Side-chain replacements in a minibinder against a molybdopterin synthase sulfur carrier subunit

The target is the molybdopterin synthase sulfur carrier subunit from a Rhodospirillaceae bacterium.

Target sequence: MIKPKVRVVLANSLSRQYTGGKTDFEIEATRVRDILKALQGMFPGIREHLEEETAVSIDGMIYDDAYLQEVTASAEVFFIPKLDAG

Starting sequence of the 93-residue minibinder: PSKKEIYAAQTRETAKRLRKVVEKKGGKFAKDILKIVNAILNAGEFPEKITNDLINALEELLAEIRKAGSKDKEIKLLIVLIILALMKHNVAH

All structures and outcomes described here are computed predictions rather than measurements, and real binding may differ.

The first trial, p.Val80Tyr in helix 4 of the binder, sharply decreases predicted affinity. In the starting design Val80 rests against target Ile80, whereas with tyrosine the binder can no longer be placed on the target with confidence. There are thus no reliable new contacts to interpret, but a plausible reading is that a large aromatic ring cannot fit where the small, branched valine sits. The starting design remains the current lead.

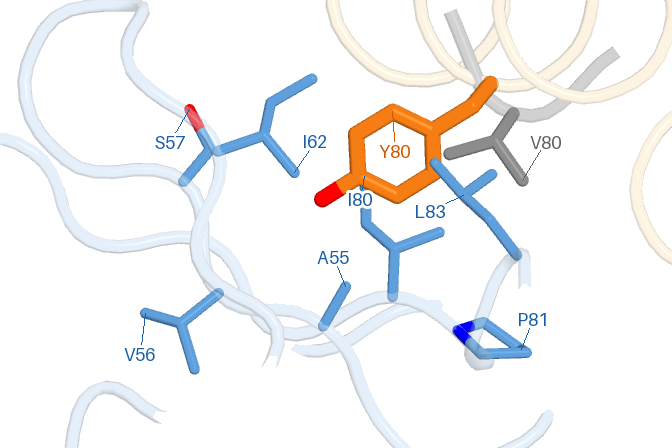
The p.Val80Tyr site, with the old side chain in gray, the new one in orange and target residues, including Ile62, Ile80 and Leu83, in blue. These views use one predicted model apiece and draw its polar contacts as dashes; the text counts only contacts that most of the models share.

In the second trial, p.Gln10Glu in helix 1 has a positive predicted effect. Neither glutamine nor glutamate maintains a contact with the target, so the contacts do not explain the gain. The replacement adds a negative charge with little change in shape and might act through the binder's own fold or overall charge. Glu10 is carried forward.

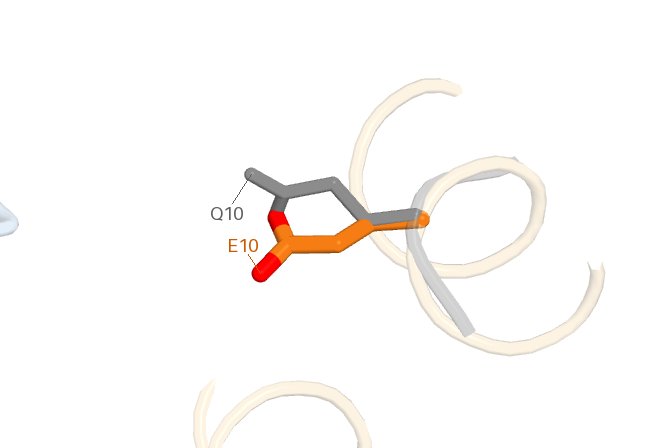
The p.Gln10Glu site, with no target residue close enough to be drawn.

Predicted affinity decreases with p.Asn52Leu in helix 3. Both side chains only graze target Asn12, but elsewhere binder Lys76 loses its salt bridge to target Asp84, and binder Met87 loses contact with target Ala11. Leucine gains no packing beside this polar target residue, and the distant losses may reflect a small shift in how the binder sits. Asn52 is retained.

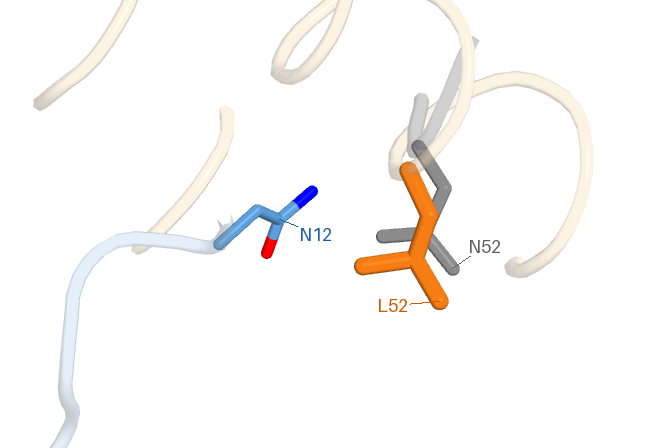
The p.Asn52Leu replacement beside target Asn12.

The next trial, p.Leu62Tyr, also in helix 3, increases predicted affinity. Leucine lies against target Pro81; tyrosine preserves that contact and adds a hydrogen bond to the backbone of target Lys82. Aromatic rings often pack well against proline, and the hydroxyl offers a polar interaction that leucine cannot, which probably accounts for the improvement. This variant becomes the current lead.

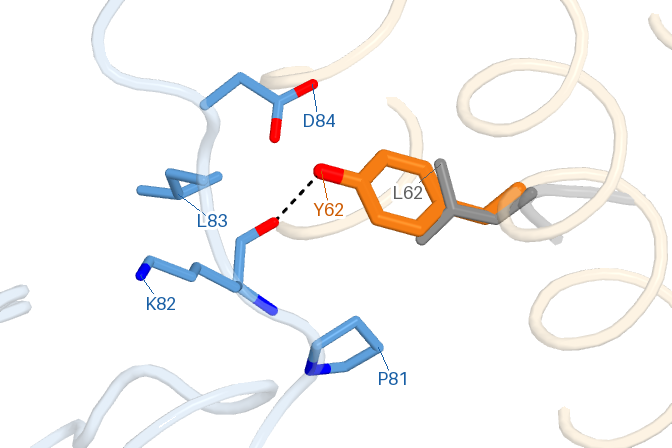
The p.Leu62Tyr replacement with target Pro81, Lys82, Leu83 and Asp84.

For p.Glu59Ala in helix 3, the predicted effect is strongly negative. Glu59 packs against target Ala11 and Asn12 and forms hydrogen bonds to the backbone of Asn12 and Ser13 and to the Ser13 side chain. Alanine keeps only a marginal contact with Ser13. Its neighbours in the binder suffer too, as Ile55 comes away from target Asn12, and Asn56 loses its hydrogen bonds to target Asn12 and Arg16. A carboxylate is well suited to the exposed backbone amides at the start of a helix, and Glu59 appears to anchor this whole polar patch. It stays in place.

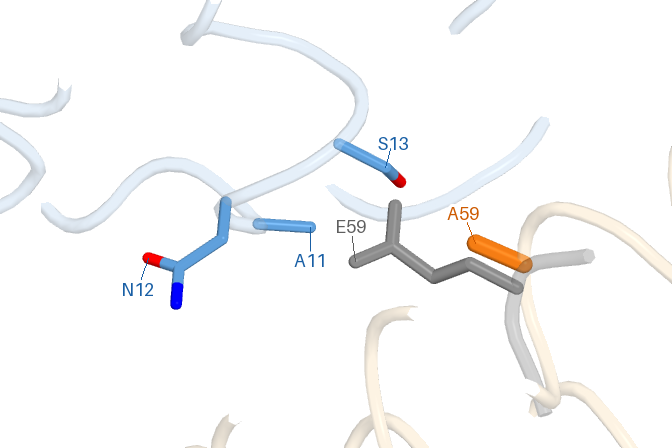
The p.Glu59Ala replacement with target Ala11, Asn12 and Ser13.

In helix 2, p.Ala43Val leaves predicted affinity essentially unchanged. Neither residue has a persistent contact with the target, so the added nonpolar bulk presumably has nothing to offer the interface. The replacement is not adopted.

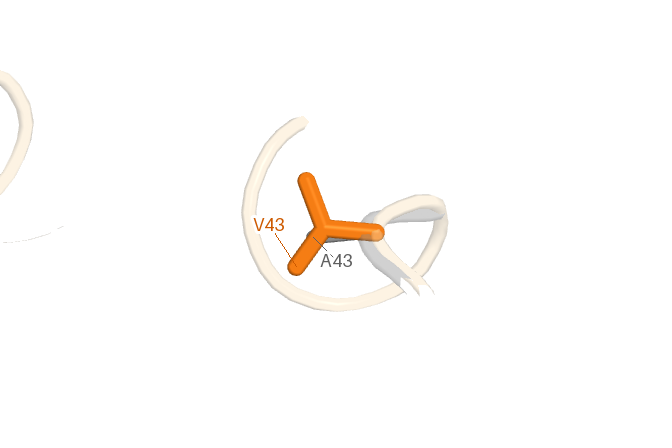
The p.Ala43Val site, with no target residue within drawing range.

A large decrease in predicted affinity follows p.Asn56Gln in helix 3. Asparagine forms hydrogen bonds to target Asn12 and Arg16, while glutamine merely leans on Arg16. Binder Asn52 gains a backbone hydrogen bond with target Asn12 and binder Glu59 gains packing against target Ser13, but binder Arg66 loses a salt bridge to target Asp84. Because the amide group is the same and only one methylene is added, the result suggests that this site depends on exact reach as well as polarity. The current lead keeps Asn56.

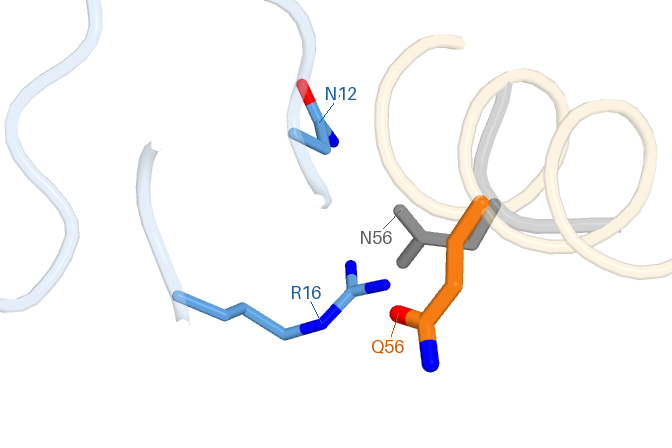
The p.Asn56Gln replacement with target Asn12 and Arg16.

The predicted effect of p.Leu77Tyr in helix 4 is neutral. Tyrosine packs against target Leu83 just as leucine does, and its hydroxyl gains no hydrogen bond to the target. There seems to be room for a ring here but no benefit from one, and Leu77 remains.

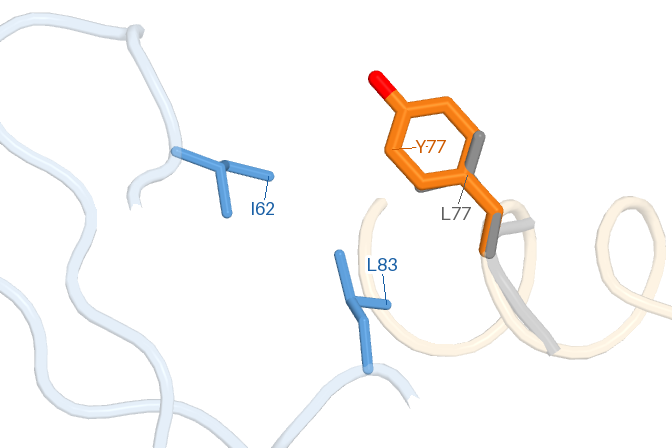
The p.Leu77Tyr replacement with target Ile62 and Leu83.

The ninth trial combines two replacements in helix 4, p.Asn90Arg/p.Val91Ile, and predicted affinity increases. Asn90 has no lasting contact with the target, whereas the longer arginine reaches target Asn12 and forms a hydrogen bond. Ile91 reproduces the contacts of valine, namely a backbone hydrogen bond with target Arg7 and packing against the target strand residues Arg7, Val9 and Phe78. The new hydrogen bond may help, as may fuller packing by the larger isoleucine, but the trial cannot separate the two. Both enter the current lead.

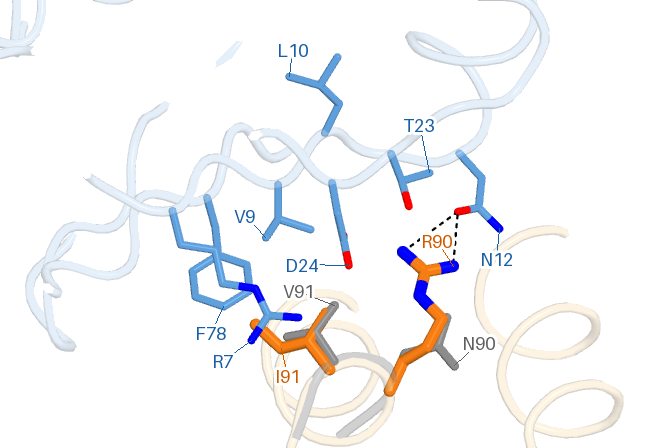
The p.Asn90Arg/p.Val91Ile pair with target residues including Arg7, Val9, Asn12 and Phe78.

With p.Leu77Val, predicted affinity stays about the same. The shorter valine only brushes target Leu83, against which leucine packs. Taken with the earlier tyrosine variant, this suggests that the contact contributes little, since neither enlarging nor shrinking the side chain matters much. Leu77 is again retained.

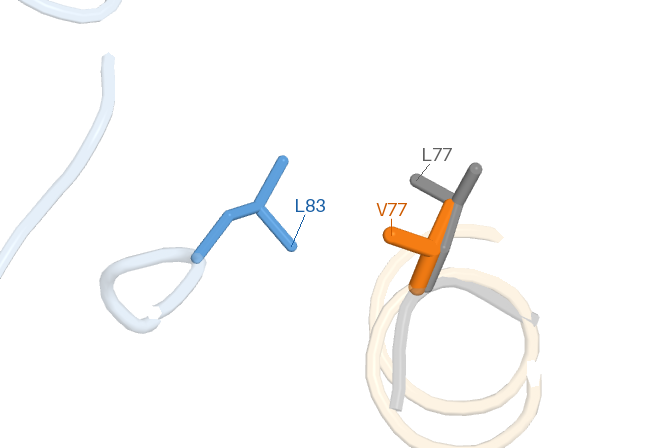
The p.Leu77Val replacement beside target Leu83.

The trial of p.Ile91Gln gives a negative predicted effect. Glutamine keeps the backbone hydrogen bond with target Arg7 and the packing against Val9 and Phe78, but exchanges packing against Arg7 for hydrogen bonds to target Arg7 and Asp24. These extra bonds may not repay the cost of taking an amide out of water and placing it on a largely nonpolar patch. More hydrogen bonds need not make a better design, and Ile91 is kept.

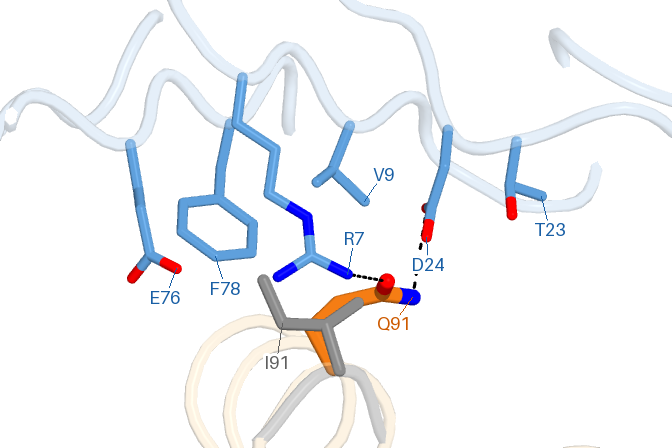
The p.Ile91Gln replacement with target residues including Arg7, Val9, Asp24 and Phe78.

No appreciable change in predicted affinity accompanies p.Ser70Asn, in the loop between helices 3 and 4. Serine makes a glancing contact with target Asp84, and asparagine holds no regular contact at all. So faint an interaction is probably dispensable. The current lead is unchanged.

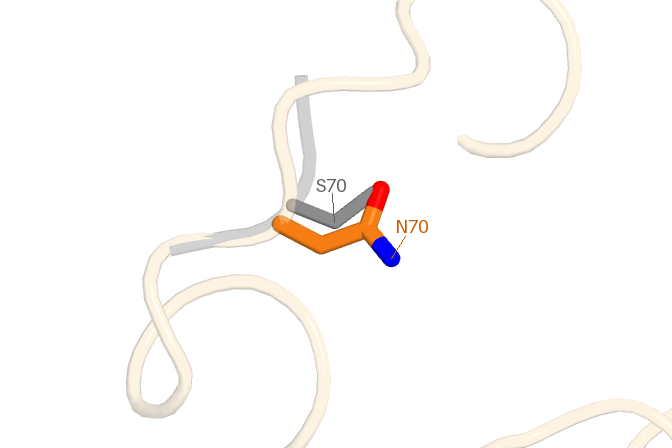
The p.Ser70Asn site, with no target residue near enough to appear.

The double replacement p.Val80Ala/p.Leu84Thr in helix 4 greatly decreases predicted affinity. In the current lead, Val80 packs against target Ile80 and Leu83, and Leu84 against target Ser57, Ile62, Phe78 and Ile80. Alanine scarcely reaches the two partners of valine, while threonine retains only slight contact with Ser57 and Ile80. Binder Met87 also loses target Ala11, although binder Tyr62 gains packing against target Lys82. The smaller side chains probably leave the hydrophobic centre of the interface underfilled, but this trial does not show how the loss divides between them. Neither is carried forward.

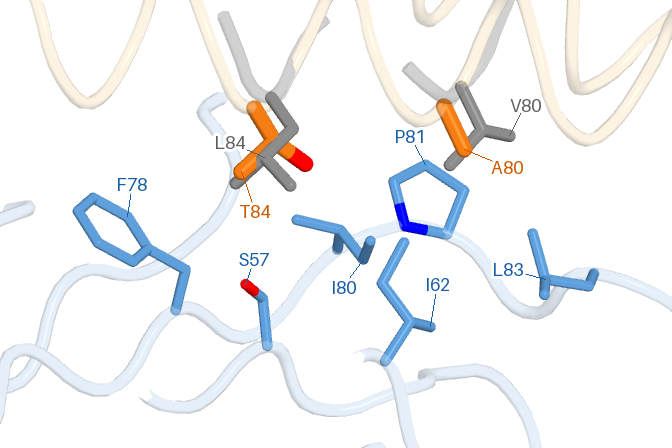
The p.Val80Ala/p.Leu84Thr pair with target residues including Ser57, Ile62, Phe78, Ile80 and Leu83.

Another trial in helix 2, p.Asn38Glu, has a neutral predicted effect. The position has no stable contact with the target before or after the change. Adding a negative charge away from the interface is therefore not a general route to improvement, despite the earlier result with Glu10. Asn38 stays.

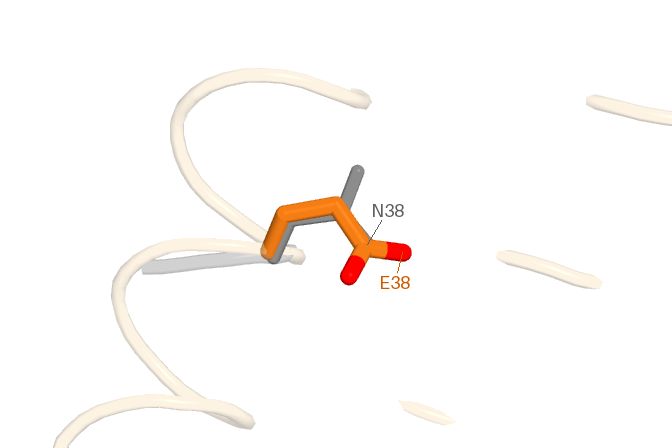
The p.Asn38Glu site, with no target residue close enough to be shown.

Predicted affinity decreases when p.Lys88Leu is introduced into helix 4. Both residues lie against target Phe78, lysine presumably through the nonpolar stem of its side chain. The differences appear at nearby binder positions: Leu84 loses contact with target Ile80, Met87 loses target Ala11, and Ile91 loses its backbone hydrogen bond with target Arg7. The branched leucine may seat the helix less well than the slender, flexible lysine, even though it is more hydrophobic. Lys88 is retained.

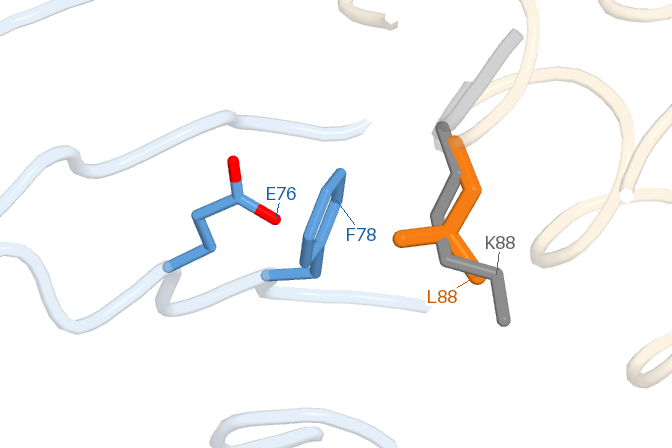
The p.Lys88Leu replacement with target Glu76 and Phe78.

The single replacement p.Leu84Ala has a strongly negative predicted effect. Where leucine spans Ser57, Ile62, Phe78 and Ile80 on the target's strands, alanine is left with a trace of contact to Ile80. Shortening this side chain is thus enough to cause a large loss, most likely by leaving a gap in the packing. The threonine in the earlier pair may have acted similarly, although the effect of Ala80 alone remains unknown. The current lead keeps Leu84.

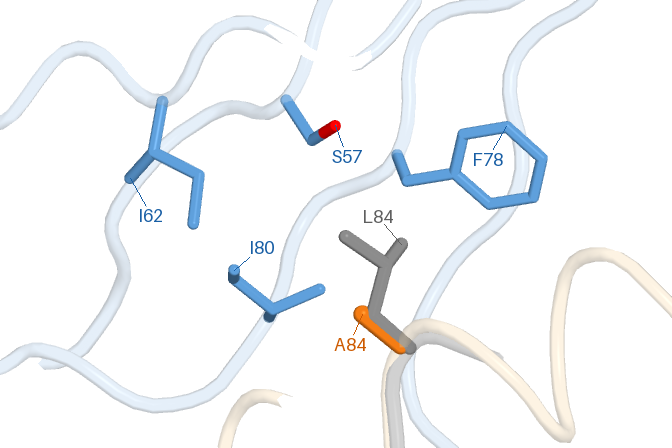
The p.Leu84Ala replacement with target Ser57, Ile62, Phe78 and Ile80.

In helix 3, p.Arg66Tyr leaves predicted affinity about level. Arginine forms salt bridges with target Glu53 and Asp84, whereas tyrosine packs against target Lys82 and forms hydrogen bonds to the backbone of Asp84 and Ala85. One set of interactions appears to compensate for the other, perhaps because salt bridges near solvent often contribute only modestly. Arg66 remains.

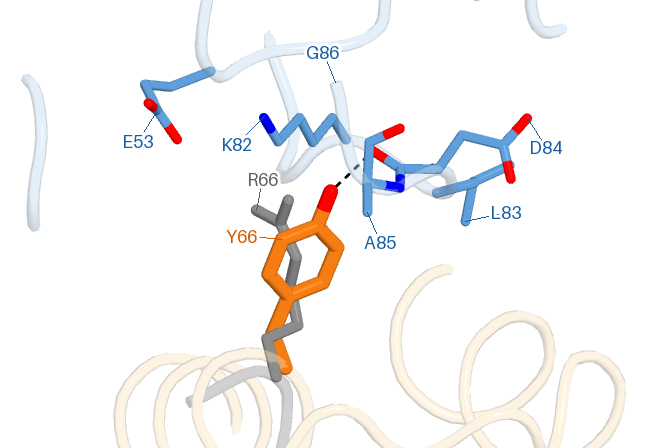
The p.Arg66Tyr replacement with target residues including Glu53, Lys82, Asp84 and Ala85.

The best design overall is the lead established in the ninth trial, which carries p.Gln10Glu/p.Leu62Tyr/p.Asn90Arg/p.Val91Ile. Its predicted affinity is much higher than that of the starting design, and its interface is modelled with confidence.

Final sequence: PSKKEIYAAETRETAKRLRKVVEKKGGKFAKDILKIVNAILNAGEFPEKITNDLINALEELYAEIRKAGSKDKEIKLLIVLIILALMKHRIAH

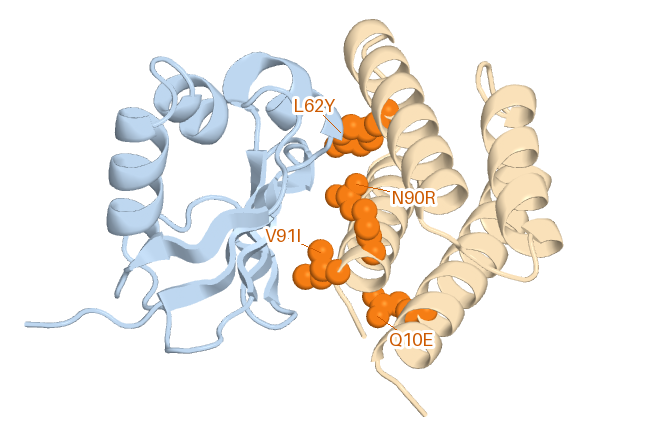
The whole final complex, with the target in pale blue, the binder in pale orange and the side chains that differ from the start as orange spheres.

Against this target, the predictions favor a binder that joins a closely fitted hydrophobic surface to a precise polar patch. On helix 4, Val80, Leu84, Met87 and Ile91 cover the target's strands around Val9, Ile62, Phe78 and Ile80. Binder position 84 calls for a nonpolar side chain with the bulk of leucine, position 80 for a compact one such as valine, and position 91 for a branched hydrophobic residue in preference to glutamine. At position 88, lysine fares better than leucine. Met87 makes broad contacts, though no alternative to it is tested.

On helix 3, the predictions favor a carboxylate at position 59 and a short amide at position 56, which together engage target Asn12, Ser13 and Arg16. Arg90 reaches the same patch from helix 4, but its benefit is seen only in combination with Ile91. Tyrosine is preferred at position 62, where it both packs against target Pro81 and bonds to the adjacent backbone, and Glu10 is favored for reasons the contacts do not reveal. Binder positions 38, 43, 66, 70 and 77 tolerate the replacements tried without gain. The changes to avoid are a large ring at position 80, a small side chain at 84, removal of the carboxylate at 59, a longer amide at 56, glutamine at 91 and leucine at 52 or 88.